# Shaping a minibinder against a bacterial HIT domain protein

How can a helical binder cover a patch of hydrophobic side chains while also satisfying the charges and exposed backbone beside it? That was the problem posed by a site on a bacterial HIT domain-containing protein, approached here with an 82-residue minibinder. All complexes were modeled, and all binding outcomes were predicted from them rather than measured.

Target sequence: MTCIFCQILARELPGEILYEDEDLGVIRDVNPEAPVHLLIIPKRHFDSMNSLDEKTAQIAAKMFLAAKKMAEAHGIQSGYKVLINNGMGAGQQVRHLHMHLMGGWERRQGRR

Starting binder: SFLDYLSPDDRALYRRFERDGPRMKSQAERIKRLWERIVAVGRAHPELKAEVLEAFRRLGRFLYEELGMSYAEMSRLLVALQ

Here is the predicted structure of the unmutated complex.
């Protein structure tokens, strides 16, 4: 197994797992593009959305619910983006399905 | 040890990284190239792959948490090591 996300979620490589259940884990992106930038990653290896079928598609719903939970936990529920870069042509650089959760741009502008 | 296959300069750099990884951000490119050479040793000497992977497990967080190595860069190193 040579996938970095599989190894982090299996604790074979170090990584800060912020949330975990039996189906997925959530880690911080190490090169953030937003004040909050998390990666929501299925524990089962799928190369991309192209590897999903009707029997495995339910992972997508779990990923959306994890994004909602994490947005609340990180104080960005008022505005966040979710993004999947699907395939190398769209900028996918690790061949393991993952969803970016990004937000927090308003936290620097005079929170009260 | 894979250290025996490194130049004296690379061995010294590895020992510094082992001690001071969080404080070596100014040397990030040297450290990234060092890890490419360590992976090359593990690829060339299959009996050392477990030792190289264990070093990754022990020190890998400093590569991406402190030195800014992306998950894509880390993934390429792991694929190269097998």
């Amino acid at each position: 197994m040579t996938c970095i996300f599989c190894q982090i979620l299996a604790r074979e490589l170090p990584g800060e797992i912020l949330y975990e259940d039996e189906d997925l884990g959530v880690i911080r992106d190490v090169n953030p593009e937003a004040p909050v930038h998390l990666l929501i990653i299925p524990k089962r290896h799928f190369d991309s959305m192209n590897s999903l079928d009707e029997k495995t598609a339910q992972i997508a719903a779990k990923m959306f619910l994890a994004a909602k939970k994490m947005a609340e936990a990180h104080g960005i529920q008022s505005g966040y983006k979710v993004l999947i870069n699907n395939g190398m042509g769209a900028g996918q650089q690790v061949r393991h399905l993952h969803m970016h959760l990004m937000g927090g741009w308003e936290r620097r502008q005079g929170r009260r | 040890s894979f250290l025996d296959y490194l130049s004296p300069d690379d061995r010294a750099l590895y020992r510094r990284f082992e001690r001071d990884g969080p404080r070596m951000k100014s040397q990030a490119e040297r450290i990234k190239r060092l890890w490419e050479r360590i992976v090359a040793v593990g690829r060339a000497h299959p009996e050392l792959k477990a030792e190289v992977l264990e070093a990754f497990r022990r020190l890998g967080r400093f590569l991406y948490e402190e030195l800014g190595m992306s998950y894509a860069e880390m993934s390429r190193l792991l694929v190269a090591l097998q």

The target's I4, F5, I8, I27, V30 and L39 formed the hydrophobic patch, beside a loop carrying R11, E12, L13 and P14. Binder helix 4 faced the patch and its surroundings with Y71, A72, M74, S75 and L78, while helix 3 met the loop with R57, R61 and Y64. Each design was made from, and compared with, the best binder so far, called the template.

## S75I

The design with S75I ranked worse, so the starting binder remained the template. The serine, on helix 4, had rested against target V94, but the isoleucine design could not be placed reliably on the target. Although a hydrophobic residue might seem a natural partner for valine, its branched side chain may have needed too much room.

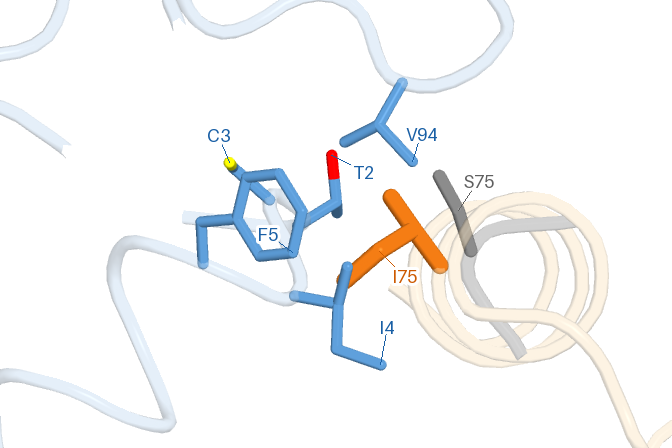
S75I is overlaid on the earlier pose near target I4, F5 and V94, with the old side chain gray, the new one orange and target residues blue. Each close-up shows one of several predicted models, with close polar atoms joined by dashes; the discussion ignores those that don't recur across predictions.

## F56K + R61N

With F56K + R61N on helix 3, predicted binding was far stronger, and this design became the template. Binder K56 lay against target L13, which the phenylalanine had only grazed, while N61 kept the contact with target P14. Elsewhere, binder K49 gained a salt bridge to target E12, binder L53 met the same glutamate, and binder R57 hydrogen-bonded to the backbone of target R11. The helix apparently fitted the loop better, though neither change could be credited alone.

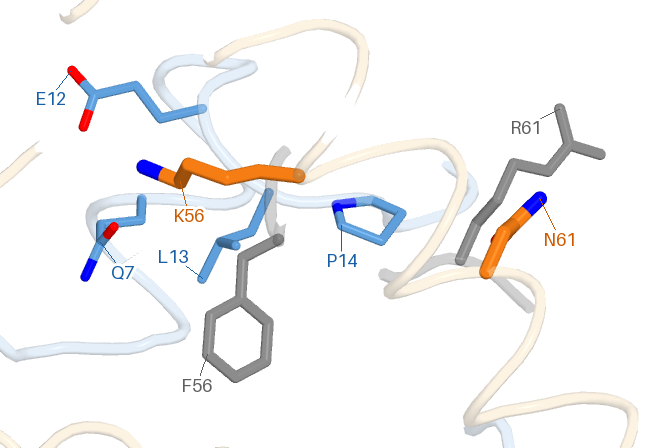
F56K + R61N is shown with target Q7, E12, L13 and P14.

## Y71Q

Y71Q had a strongly negative predicted effect and was dropped. The helix 4 tyrosine had spanned the hydrophobic patch and hydrogen-bonded to the backbone of target R28. Glutamine kept that bond and added one to the backbone of target V30, but lost target I8, I27, D29 and L39. Binder R57 and L78 also lost loop contacts. Extra hydrogen bonding seemed a poor substitute for burying a broad aromatic ring.

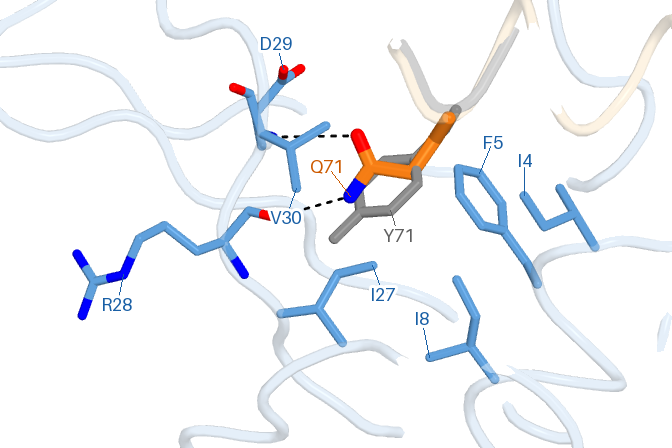
Y71Q is shown among target I4, F5, I8, I27, R28 and V30.

## L53R

The L53R design ranked better and became the template. Like the leucine before it on helix 3, the arginine leaned on target E12, and binder K56 now formed a salt bridge with that glutamate. A long, positive side chain probably suited this acidic spot, even though the new ion pair belonged to its neighbor.

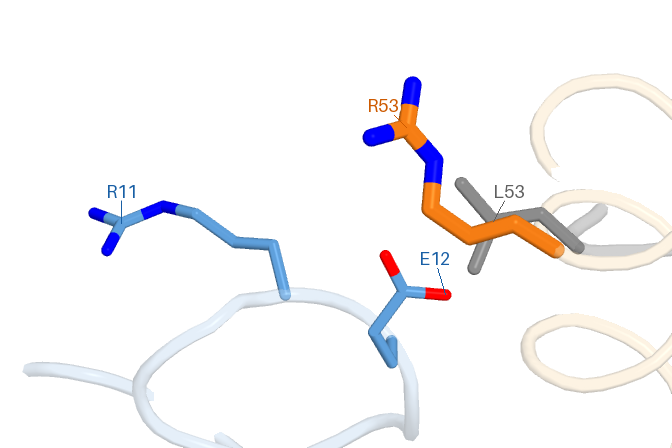
L53R appears beside target R11 and E12.

## G68A + Q82Y

Predicted binding was much weaker with G68A + Q82Y, and the template stood. Both binder positions lay outside helices, where G68 had brushed target N31 and Q82 had touched target T2. The new design had no dependable binding pose. Alanine may have restricted a turn that needed glycine's flexibility, or tyrosine may have fitted poorly at the chain end, but the pair left this unresolved.

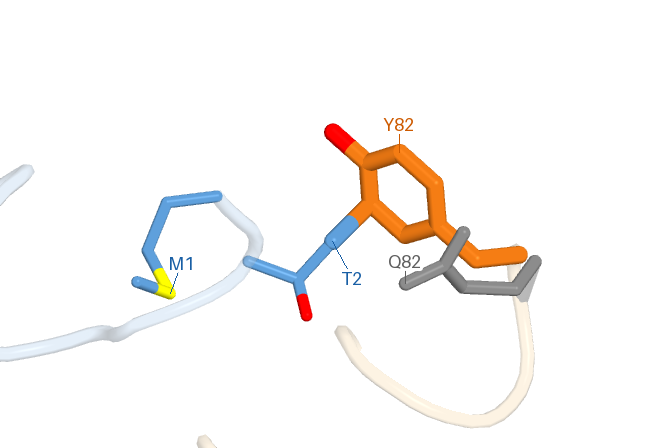
Q82Y is drawn with target M1 and T2.

## R57A

R57A was expected to hurt binding badly and was not kept. From helix 3, the arginine had hydrogen-bonded to the backbone of target R11 and L13 while lying along target L13 and P14. Alanine scarcely reached that proline, and the salt bridge from binder K56 to target E12 disappeared. A methyl group was presumably too short to hold the loop.

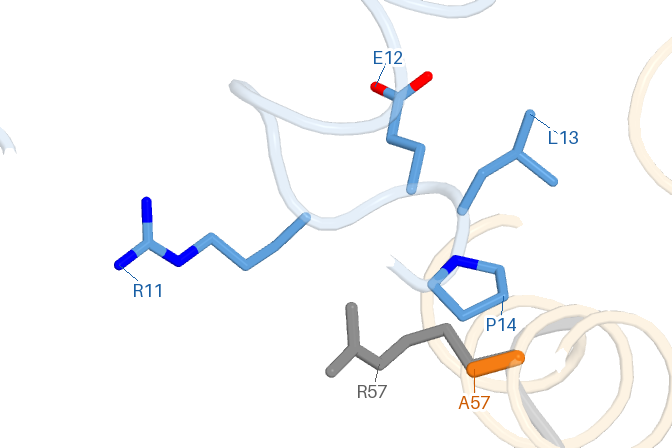
R57A is shown with target R11, E12, L13 and P14.

## Y71L + A72G

Combining Y71L + A72G gave a design that ranked far worse and was set aside. Binder Y71 had covered the hydrophobic patch and A72 had touched target Q93, but no trustworthy arrangement emerged after the changes. Leucine lacks tyrosine's reach and hydroxyl, and glycine tends to destabilize helices, so either could have contributed.

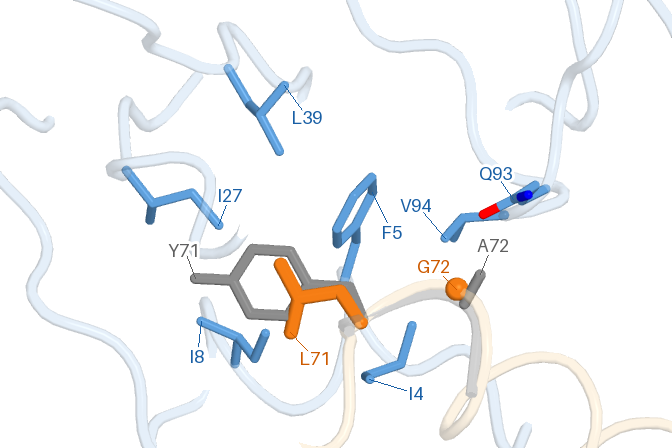
Y71L + A72G appears with target I4, F5, I8, I27, L39 and Q93.

## A12R + R53F

The predicted effect of A12R + R53F was strongly negative, leaving the template unchanged. Binder position 12, on helix 1, had no lasting target contact before or after. Binder F53 touched target E12 and L13, but binder K56 traded its salt bridge with that glutamate for a backbone hydrogen bond. Binder R57 and N61 also lost their packing against target L13 and P14, respectively. The ring may have displaced its neighbors, although an indirect effect of A12R could not be excluded.

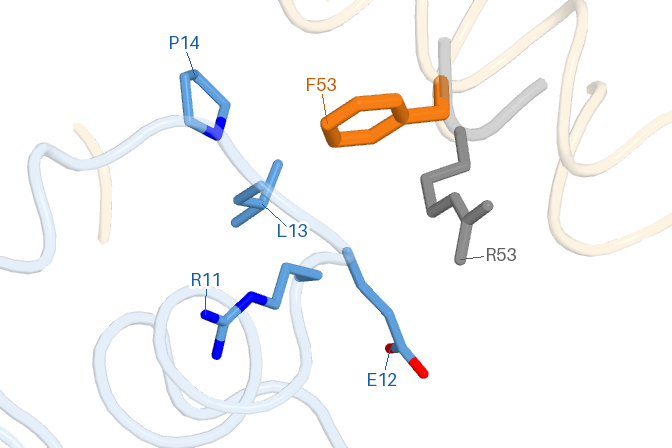
R53F is drawn beside target R11, E12, L13 and P14.

## L78V

L78V made predicted binding much weaker and was discarded. The helix 4 leucine had bridged target I4 and L13, linking patch and loop, whereas valine touched target T2 instead. Binder R53, R57 and Y71 also lost packing against target E12, L13 and I4, respectively. Hydrophobicity alone seemed insufficient without leucine's length and shape.

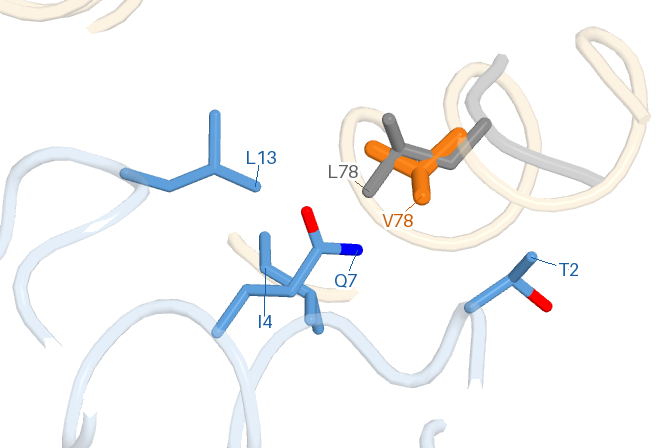
L78V is shown among target T2, I4, Q7 and L13.

## Y64D

The Y64D design ranked far worse and was not carried forward. This helix 3 tyrosine had nestled against target P14 and V30 and hydrogen-bonded to the proline's backbone. With aspartate, the binder's placement became uncertain. A short, charged side chain probably could neither cover those nonpolar residues nor replace the hydroxyl as a hydrogen bond donor.

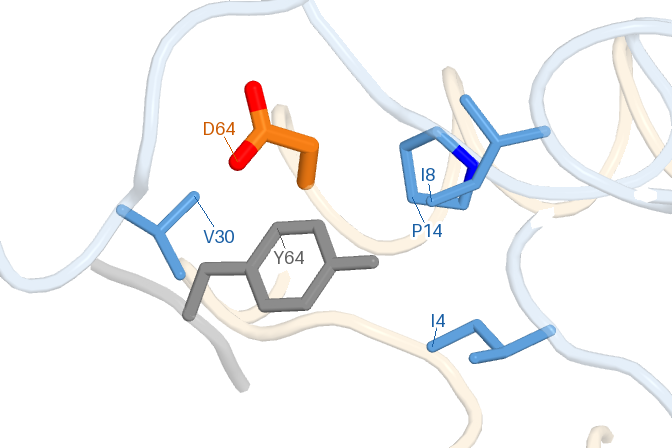
Y64D is superimposed on the earlier pose with target I4, I8, P14 and V30.

## R57K

R57K left predicted binding about the same, and the template kept its arginine. Lysine stretched along target E12, L13 and P14 without arginine's backbone hydrogen bonds, and the salt bridge from binder K56 to target E12 was lost. Set beside R57A, this suggested that a long, positive side chain along the loop mattered more than those particular bonds.

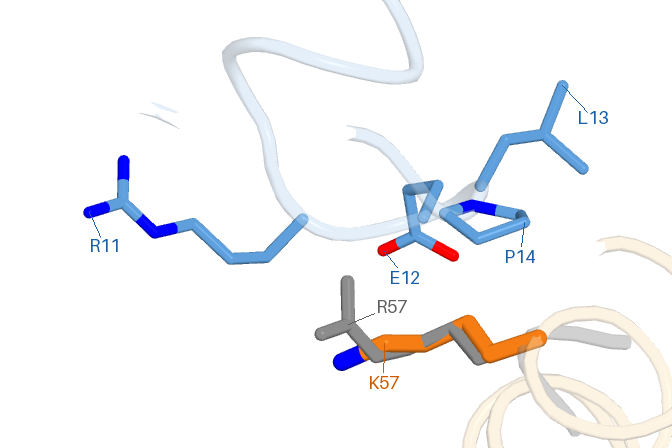
R57K appears alongside target R11, E12, L13 and P14.

## R53H

With R53H, predicted binding was far weaker, so arginine stayed. Binder R53 had rested on target E12, while histidine only skimmed target R11. Binder K56 lost its salt bridge, and binder R57 no longer lay against target L13 and P14. Shorter and usually uncharged, histidine was probably less able to keep helix 3 seated at the loop.

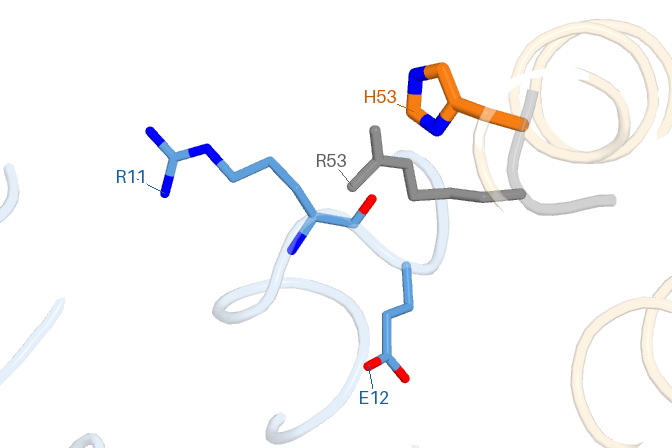
R53H is shown next to target R11 and E12.

## I31Y

I31Y was expected to hurt considerably and was left behind. Binder I31, on helix 2, had made no persistent contact with the target, and the new design found no reliable pose. The contacts did not explain this result, though a larger side chain might have disturbed the binder's own fold.

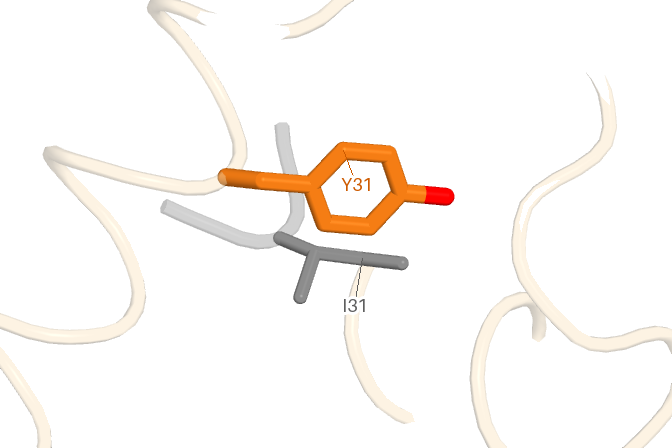
I31Y is shown with no target residue near enough to be drawn.

## G60A + N61R

G60A + N61R had a positive predicted effect, and the design became the template. On helix 3, alanine settled against target P14, which glycine had hardly reached, and the restored arginine kept position 61 against that proline. Binder K56 gained a hydrogen bond to target Q7 and contact with target L13, while binder R57 gained contact with target E12. The added methyl may have filled a gap and steadied the helix, but its contribution was not separated from arginine's.

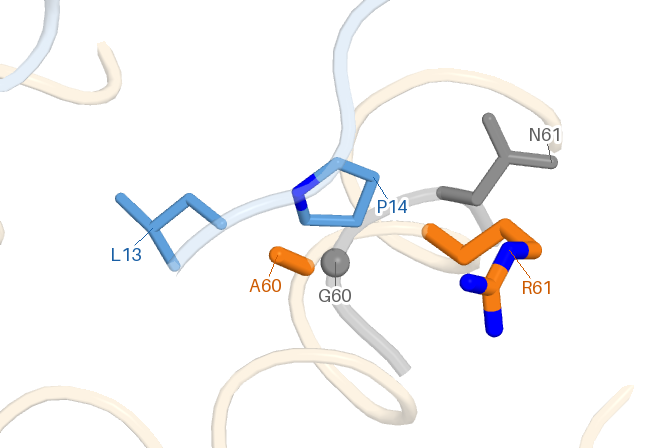
G60A + N61R is drawn with target L13 and P14.

## S75K

The design carrying S75K ranked far worse and was rejected. In this template the serine sat against target I4, and with lysine no convincing complex was modeled. Together with S75I, this suggested that this part of helix 4 had little room for a larger side chain, whether nonpolar or charged.

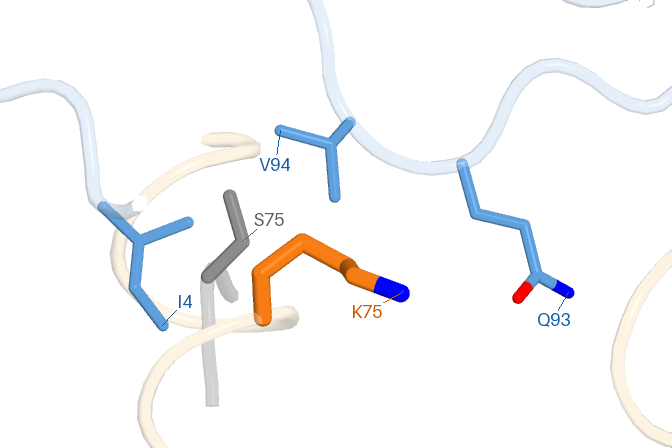
S75K appears with target I4, Q93 and V94.

## Y71N + M74E

Y71N + M74E gave much weaker predicted binding, and the template was retained. Binder Y71 had covered the hydrophobic patch, with M74 beside it on target I4. The changed binder had no well-defined position on the target. Both changes put strongly polar groups opposite nonpolar surface, where shedding water was likely costly, but their separate effects were unknown.

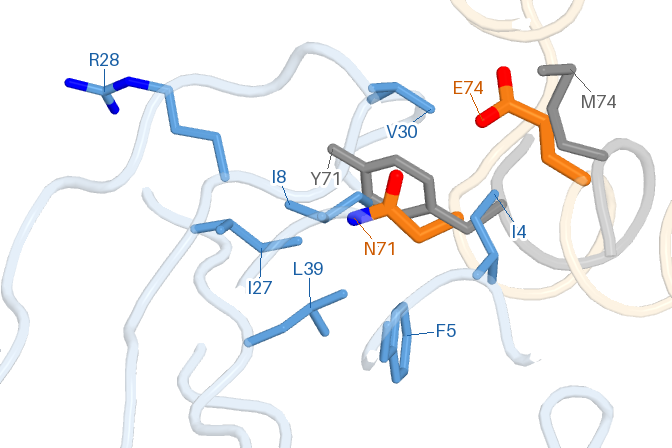
Y71N + M74E is shown among target I4, F5, I8, I27, R28, V30 and L39.

## The final design

The best design overall was the template produced by G60A + N61R, which ranked far better than the starting binder. It differed from the start by L53R + F56K + G60A, since position 61 had returned to arginine.

Final binder: SFLDYLSPDDRALYRRFERDGPRMKSQAERIKRLWERIVAVGRAHPELKAEVREAKRRLARFLYEELGMSYAEMSRLLVALQ

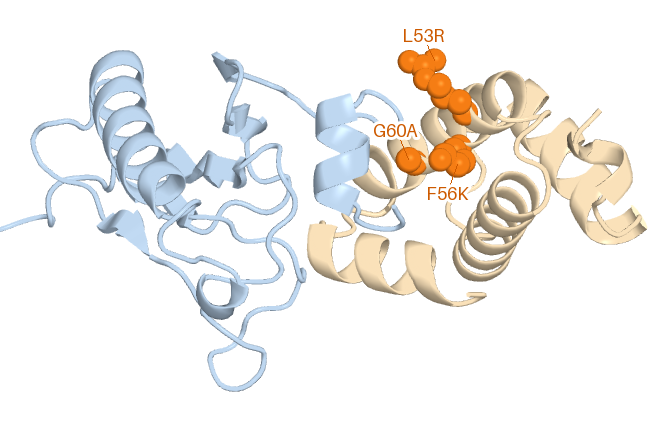
The whole final complex is shown with the target pale blue, the binder pale orange and side chains that differ from the start as orange spheres.

## What this target wants from a binder

At the hydrophobic patch, the predictions favored keeping large side chains with the reach to cover it. Binder Y71 combined broad aromatic packing with a hydrogen bond to the backbone of target R28, and binder Y64 similarly paired packing and hydrogen bonding at target P14. Binder L78 linked target I4 and L13, while binder M74, never changed alone, added contact with the same isoleucine.

At the loop, the predictions favored long, positive side chains on helix 3. Arginine did best of the residues tried at binder position 53 and formed a salt bridge with target E12 in the final model. Either arginine or lysine served at binder position 57. Binder K56, near target Q7 and L13, and binder A60 and R61, against target P14, also belonged to the favored arrangement, although their evidence came from paired changes.

The predictions disfavored shortening binder positions 57, 64, 71 and 78, enlarging S75, and putting histidine at 53 or tyrosine at 31. Overall, they favored a binder that preserved the close fit of helix 4 on the patch while adding positive charge and snug packing along the target's loop.